# Refining an antibody against a DUF86 domain-containing protein

The target was a DUF86 domain-containing protein from a Phycisphaerae bacterium, possibly a single domain of it. Its binding site was mostly helical, combining hydrophobic surface with charged side chains and a few loop residues.

Target sequence: MVTPDDRMDVPIEQLLFLATECVRRAMTWAAMPAEKFARPEVQALAQAEDEFVHTYRTVLRLRAAEVVRVCERIGLRGCTAAMVRDNPFLVVMAIECQLERLHGGRE

Starting antibody Fv: VH: EVQLQQSGTVLARPGASVKMSCEASGYDITMSLMHWVKQRPGQGLEWIGAIWPRRGLTSYIQKFKGKAKLTAVTSTTSVYMELSSLTNEDSAVYYCTLEDLLTGDSYWGQGTLVTVSA VL: EIVLTQSPVTLSVTPGDSVSLSCRASRDISSALHWFQQTSHESPRLLIKYASTRLSGIPSRFSGSGSGTDFTLSINSVETEDFGMYFCQQGYRMPYTFGGGTKLEIK

The predicted pose of the binder on its target:
């Protein structure tokens, strides 16, 4: 019953924010102790998180042109649609870094 | 071009700790992920972990949790790895690597040789 | 953790031969598979990112293909500087992992 429009038919900026949160959670899962990770309830949550990662990668790749326009708007030069399709989450991290530079003022 | 300069060879005793460094020149490491990779003599590559300097977040493969600790100092564009409770199994070359957040390109330091002997 | 299995372990060839190196992932990693070369006592270098994208400065005799779980690095007409170790690495999710390597050696 889950459709892409339930979570992924949002403004590109909101999608990028959600993808950033997904990156943060993925790093948290990688840090989890093995004995806790083996527990059935944790495995169920990890499976759900894996589905979110897949979904965000897929949608960001489909909306790569919009991601490029965000990069252009914020002055992150050299971003291409191919780069977004290759590794959308890395581009998301780069966008976050650029936004912090802009909001943190001058270098 | 990005250049990664790693600290020099370490000779250590079992049970000691070592902290090695990696300095990036020509690049702001806050636009990268910094990784560490182990290579024992005549063997393959083992990914140890990564640090996202912008957020201070780290990730480690299970084998190295509690063994390796990664830190970054963005003002000097340096990252560090500390290995604790050294054993003979820790004798290896340790590479730092930079993964460019935009392109995904990978740049490697020259490696730091760590030798642990009784 | 995602396991990468490289084959063959060793490949003995004469300069001018064409070869293929295999990397198989324990799960679908889309196209997030990278190939590294390590010759002699040097640091590894990235040859191919995202299964098929050759980095600038890498000779055109190197090419990559595959997606999902099965990946191939091809070298057309091996040259003497190509002998050494080849590793695949997945960048699909942390923790990143490497394959065990394939040694390309002169017959």
């Amino acid at each position: 019953m889950v459709t892409p429009d339930d979570r992924m038919d949002v403004p590109i900026e909101q999608l990028l924010f959600l993808a950033t949160e997904c990156v943060r959670r993925a790093m948290t899962w990688a840090a989890m102790p093995a004995e806790k990770f083996a527990r059935p309830e944790v495995q169920a949550l990890a499976q759900a998180e894996d589905e979110f990662v897949h979904t965000y990668r897929t949608v960001l790749r489909l909306r790569a042109a919009e991601v490029v326009r965000v990069c252009e708007r914020i002055g992150l030069r050299g971003c291409t649609a191919a780069m977004v399709r290759d590794n959308p989450f890395l581009v998301v991290m780069a966008i976050e870094c650029q936004l912090e530079r802009l909001h943190g003022g001058r270098e | 071009e990005v250049q990664l300069q790693q600290s020099g060879t370490v000779l250590a005793r079992p049970g000691a700790s070592v902290k090695m460094s990696c300095e990036a020149s020509g690049y702001d490491i806050t636009m990268s992920l910094m990784h560490w990779v182990k290579q024992r003599p005549g063997q393959g590559l083992e990914w140890i972990g990564a640090i996202w300097p912008r957020r201070g977040l780290t990730s480690y493969i299970q084998k190295f949790k509690g063994k390796a600790k990664l830190t970054a100092v963005t003002s000097t564009t340096s990252v560090y790895m500390e290995l604790s409770s050294l054993t003979n199994e820790d004798s290896a070359v340790y590479y730092c690597t930079l993964e460019d957040l935009l392109t995904g390109d990978s740049y490697w330091g020259q490696g730091t040789l760590v030798t642990v002997s009784a | 953790e995602i396991v990468l299995t490289q084959s063959p372990v060793t490949l003995s060839v004469t300069p001018g031969d064409s070869v293929s190196l295999s990397c198989r992932a324990s799960r679908d990693i889309s196209s997030a598979l990278h190939w590294f070369q390590q010759t002699s006592h040097e640091s590894p270098r990235l040859l191919i990112k995202y299964a098929s994208t050759r980095l600038s400065g890498i000779p055109s005799r190197f090419s990559g293909s595959g997606s999902g779980t099965d990946f191939t690095l091809s070298i057309n007409s091996v040259e003497t500087e190509d002998f050494g170790m080849y590793f695949c690495q997945q960048g699909y999710r942390m923790p990143y992992t490497f394959g065990g390597g394939t040694k390309l050696e002169i017959k």

Every structure and every verdict on binding here was computed, not measured. Antibody residues carry the prefix H: (heavy chain) or L: (light chain), target residues have none, and numbering is sequential along each chain. Each design made one substitution in the running best, initially the starting antibody.

## 1. L:P95A

Once L:P95A was made, the binder was predicted to grip the target about as tightly as the running best, and proline stayed. Neither residue made a lasting target contact from this CDR-L3 position, which probably explained the tolerance. Elsewhere, H:K65 gained packing against M32 without evident benefit.

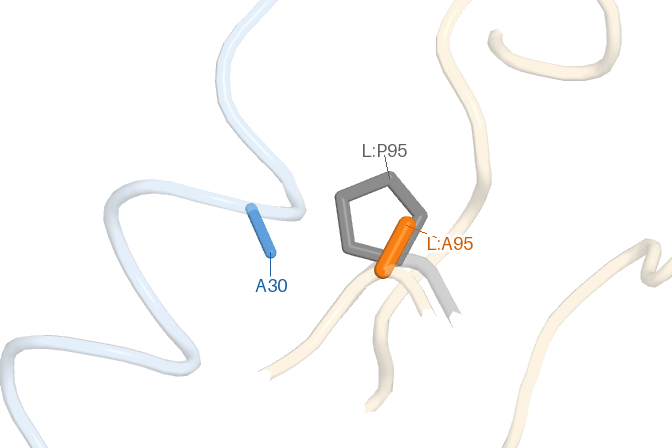
L:P95A near A30, with the old side chain gray, the new one orange and target residues blue. The close-ups each come from a single predicted structure, whose polar contacts are dashed; the text follows the consensus of the predictions, so the two can differ.

## 2. H:L101D

The H:L101D variant looked like a worse binder than the running best in the predictions and was dropped. In CDR-H3, leucine had rested against hydrophobic L90, M93 and A94. The variant could not be placed reliably, but burying a charge on that patch would plausibly have been costly.

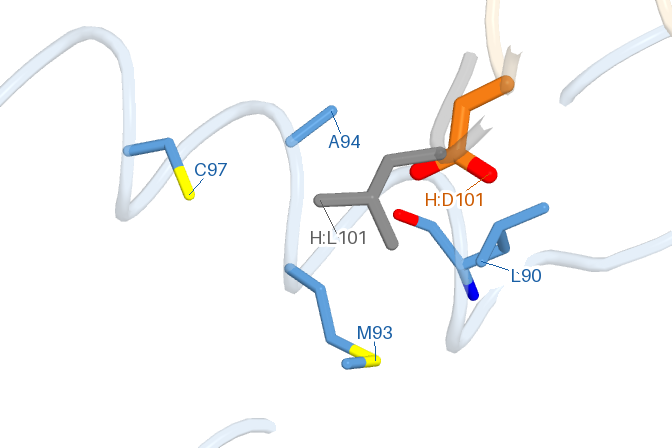
H:L101D laid onto the earlier design's pose, beside target L90, M93, A94 and C97.

## 3. H:L101I

Against the modelled target, the H:L101I variant performed worse than the running best, so leucine remained. Isoleucine preserved size and hydrophobicity, yet gave no trustworthy binding arrangement. Its branch, closer to the backbone, may have fitted poorly against L90, M93 and A94.

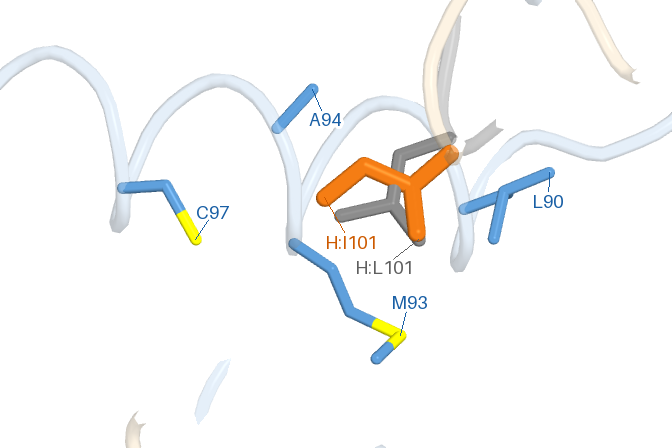
H:L101I with target L90, M93, A94 and C97.

## 4. H:M31Y

With H:M31Y, the binder was expected to grip more loosely than the running best, and the substitution was discarded. The flexible CDR-H1 methionine had lain against A94 and C97. A rigid, bulkier ring may have been hard to accommodate, although the variant's placement was too uncertain to tell.

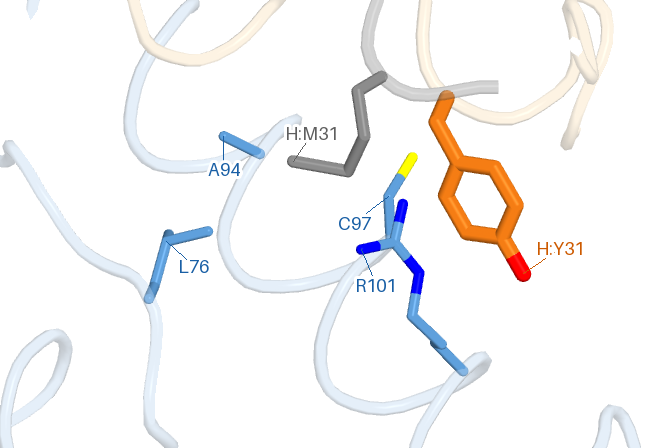
H:M31Y with target L76, A94, C97 and R101.

## 5. H:E99Q

The H:E99Q variant looked like a far better predicted binder than the running best and replaced it. Both side chains touched L90, but nearby H:L102 in CDR-H3 exchanged its contacts with G78 and M83 for L76, V91 and A94. Glutamine removed a charge while keeping nearly the same shape, which may have let the loop settle more favorably against hydrophobic surface.

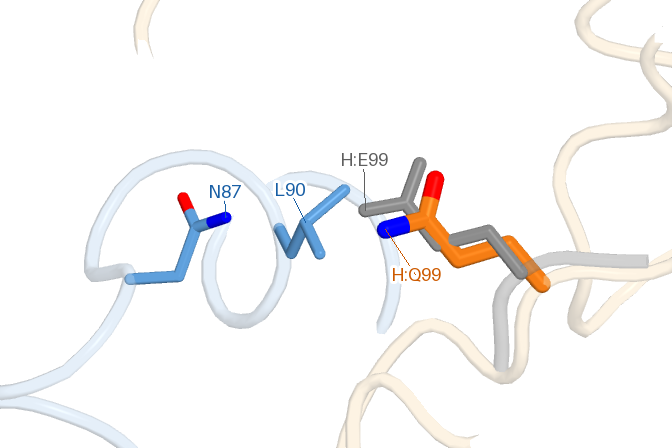
H:E99Q with target N87 and L90.

## 6. H:R55K

Against the target, the H:R55K variant was computed to perform better than the running best and was carried forward. Like arginine, this CDR-H2 lysine formed salt bridges with E96 and E100 while lying near positively charged R24. It added packing against R24 and E100; elsewhere, H:K65 packed against M32 and the L:G91 backbone hydrogen-bonded to N87. The smaller charged group perhaps fitted this mixed-charge surface more comfortably.

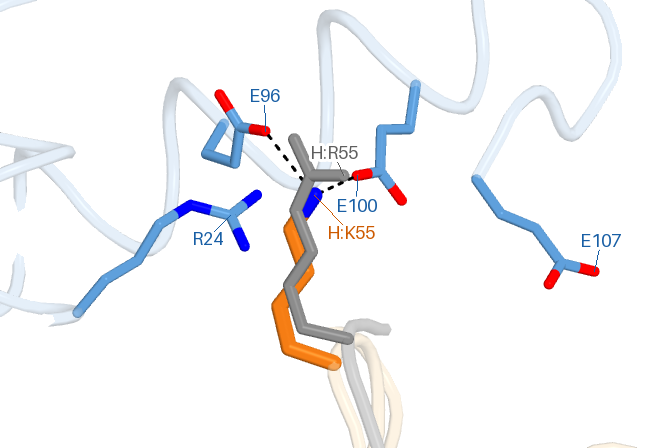
H:R55K with target R24, E96, E100 and E107.

## 7. L:R93K

After L:R93K, the predicted grip was about as tight as that of the running best, which stayed unchanged. Lysine kept the CDR-L3 salt bridge to D50 but lost arginine's packing there. H:S59 reached M27 and L:P95 reached A30, while the L:G91 hydrogen bond to N87 disappeared. These shifts may have balanced out.

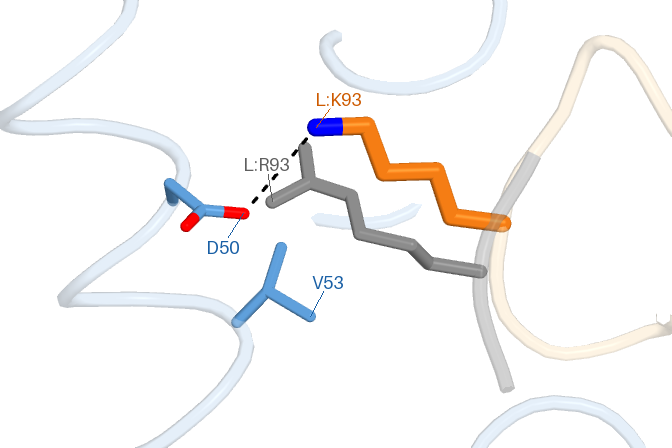
L:R93K with target D50 and V53.

## 8. H:Q99Y

In the predictions, the H:Q99Y variant looked like a far worse binder than the running best, and glutamine was retained. Glutamine had sat against L90, whereas tyrosine yielded no dependable complex. Taken with the original glutamate, this suggested that neutrality alone was insufficient and that size also mattered here.

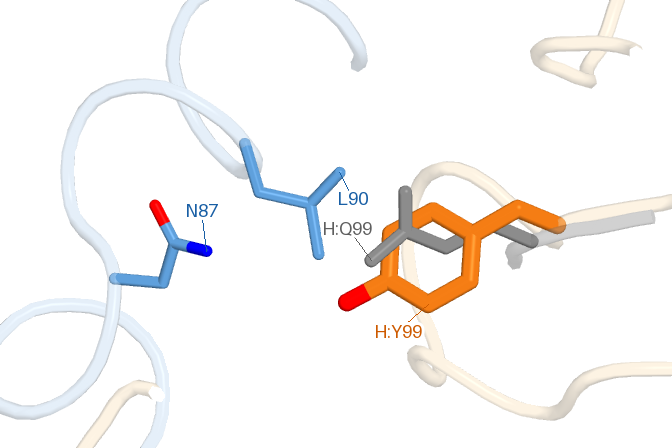
H:Q99Y with target N87 and L90.

## 9. H:R54I

The H:R54I variant performed on par with the running best in the calculations and was not adopted. Isoleucine preserved the CDR-H2 packing against C97 and E100 and removed a positive charge near R101. Meanwhile, H:L101 regained a lapsed contact with L90, and H:K65 lost A31. Relieving the apparent repulsion brought no net gain.

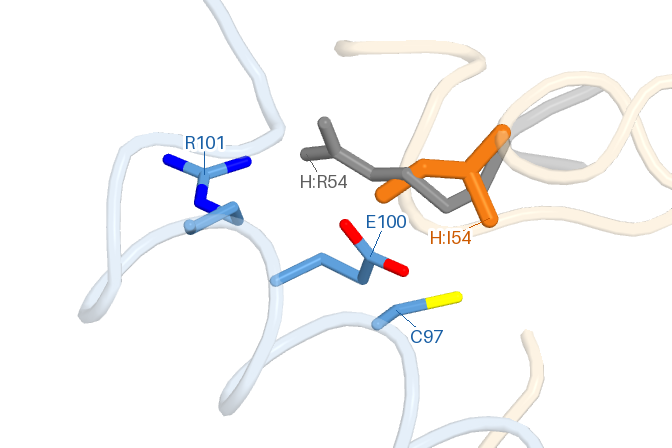
H:R54I with target C97, E100 and R101.

## 10. L:R93H

Once L:R93H was made, the binder was expected to hold the target about as tightly as the running best, so arginine stayed. Histidine gave up both the salt bridge and the packing with D50 and found no stable partner. That pairing therefore seemed to contribute little, as often happens when water competes for charged groups.

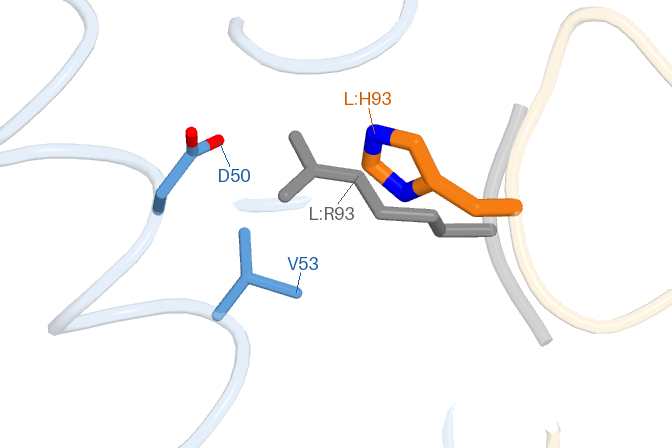
L:R93H with target D50 and V53.

## 11. H:R54K

The modelled H:R54K variant looked like neither a better nor a worse binder than the running best and was set aside. Lysine still leaned on C97 and E100, without arginine's close approach to the charge of R101, while L:R93 lost its packing against D50. With arginine, isoleucine and lysine faring alike, charge appeared unimportant at this position.

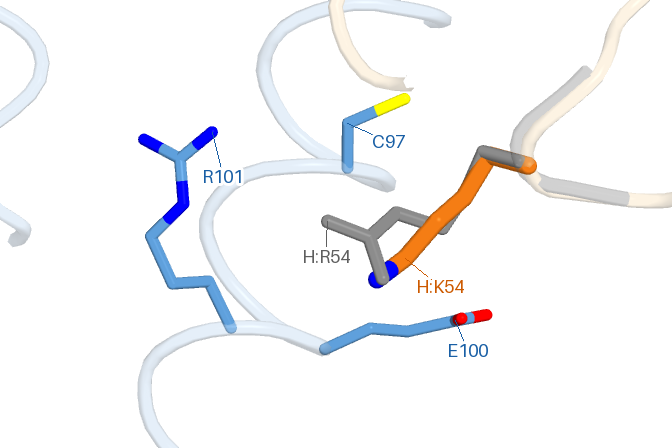
H:R54K with target C97, E100 and R101.

## 12. L:A32L

Against the target, the L:A32L variant was predicted to outperform the running best and took its place. Alanine in CDR-L1 had made no persistent contact, whereas leucine reached N87. H:L101 also recovered L90, although the L:G91 backbone lost its hydrogen bond to N87. The longer side chain probably filled unused space beside this target loop.

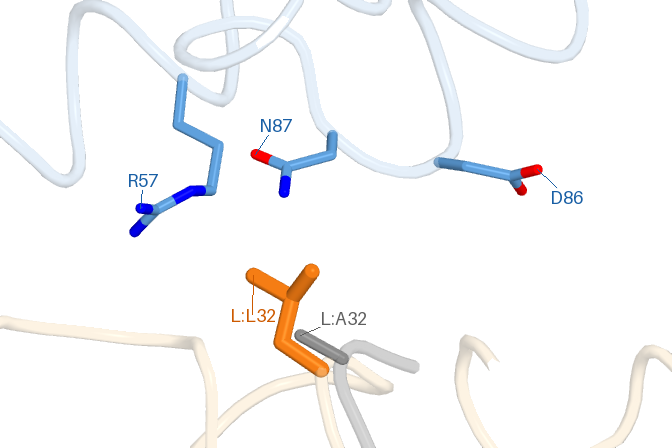
L:A32L with target R57, D86 and N87.

## 13. L:Y92N

With L:Y92N, the computed grip roughly matched that of the running best, and tyrosine was kept. This CDR-L3 tyrosine had packed against R57 and hydrogen-bonded to it through both side chain and backbone. Asparagine retained only the backbone bond, suggesting that the side-chain contacts were dispensable.

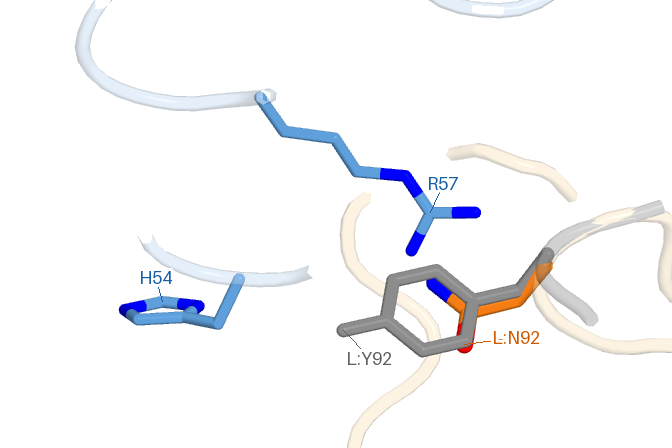
L:Y92N with target H54 and R57.

## 14. L:Y92W

The L:Y92W variant looked no better or worse than the running best in predicted binding and was not carried forward. Tryptophan lost the side-chain hydrogen bond to R57 but spread its packing across R57 and H54. The backbone bond to R57 survived with every residue tried, which may explain their similar results.

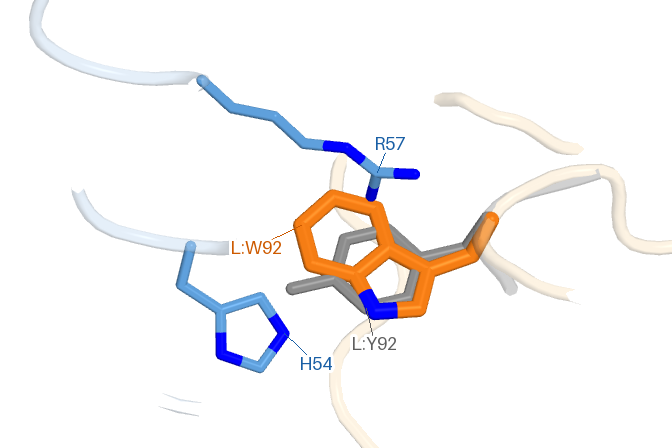
L:Y92W with target H54 and R57.

## 15. H:W52Y

Against the modelled target, the H:W52Y variant performed far worse than the running best and was rejected. The CDR-H2 tryptophan had spanned M27, M93, E96 and C97. Tyrosine touched only M93, adding a hydrogen bond to its backbone. That bond apparently could not replace the broad coverage of the larger ring system.

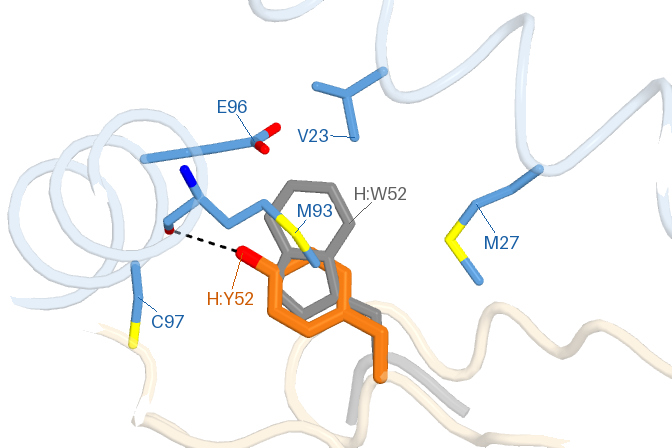
H:W52Y with target V23, M27, M93, E96 and C97.

## 16. L:Y50F

Once L:Y50F was made, the binder was predicted to grip more loosely than the running best, so tyrosine remained. Both rings lay against D86 and N87 from CDR-L2, and the contacts did not explain the difference. The hydroxyl may simply have suited these polar neighbors.

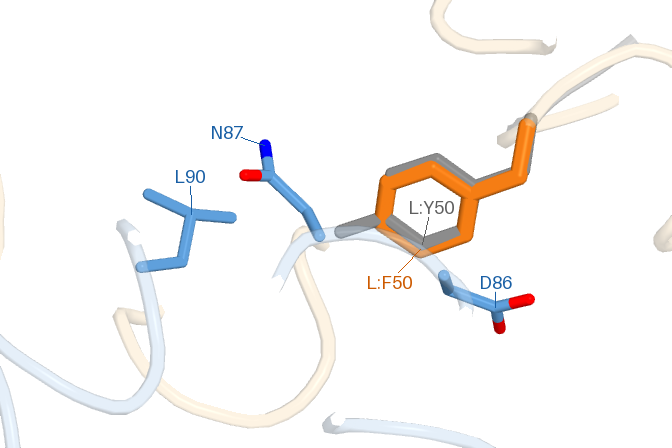
L:Y50F with target D86, N87 and L90.

## 17. H:L101I

The H:L101I variant, now built on the updated antibody, looked like a far worse predicted binder than the running best and was dropped. Isoleucine still touched L90, M93 and A94. However, H:D28 lost its salt bridge to R101 and H:L102 lost V91, while L:S30 gained a hydrogen bond to R61. Altered branching may have shifted the wider interface even though the local partners stayed the same.

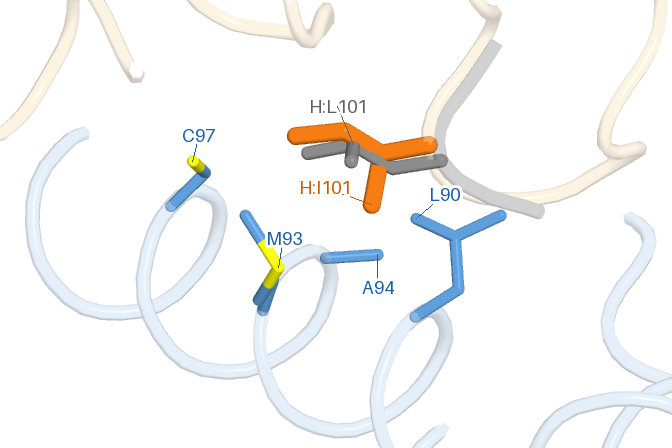
H:L101I beside target L90, M93, A94 and C97.

## The resulting antibody

The best overall was design 12, which combined H:E99Q, H:R55K and L:A32L. It was predicted to bind far better than the starting antibody, and its interface was modelled with confidence.

Final sequences: VH: EVQLQQSGTVLARPGASVKMSCEASGYDITMSLMHWVKQRPGQGLEWIGAIWPRKGLTSYIQKFKGKAKLTAVTSTTSVYMELSSLTNEDSAVYYCTLQDLLTGDSYWGQGTLVTVSA VL: EIVLTQSPVTLSVTPGDSVSLSCRASRDISSLLHWFQQTSHESPRLLIKYASTRLSGIPSRFSGSGSGTDFTLSINSVETEDFGMYFCQQGYRMPYTFGGGTKLEIK

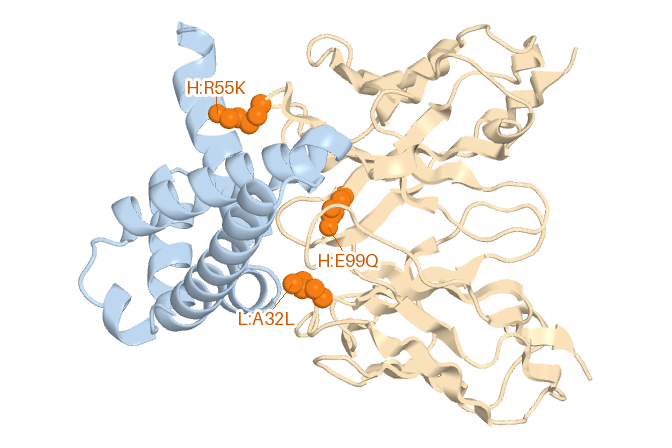
The whole final complex, with the target pale blue, the binder pale orange and side chains differing from the start as orange spheres.

## What this target wanted from a binder

The predictions favored closely fitted hydrophobic packing over M27, L90, M93, A94 and C97. This appeared to rest on the broad ring of H:W52, the particular shape of H:L101 and the flexible chain of H:M31, with H:L102 alongside. Next to L90, neutral, medium-sized H:Q99 gave the largest predicted gain.

Around that core, the predictions favored lysine at H:55 against E96 and E100, leucine at L:32 to reach N87, and tyrosine at L:50 beside D86 and N87. H:54, L:92, L:93 and L:95 tolerated the substitutions tried but gained nothing from them.

The choices to avoid, by these predictions, were negative charge at H:99 or H:101, a bulky tyrosine at H:31 or H:99, and a smaller ring at H:52. Even conservative changes, such as isoleucine at H:101 or phenylalanine at L:50, weakened predicted binding.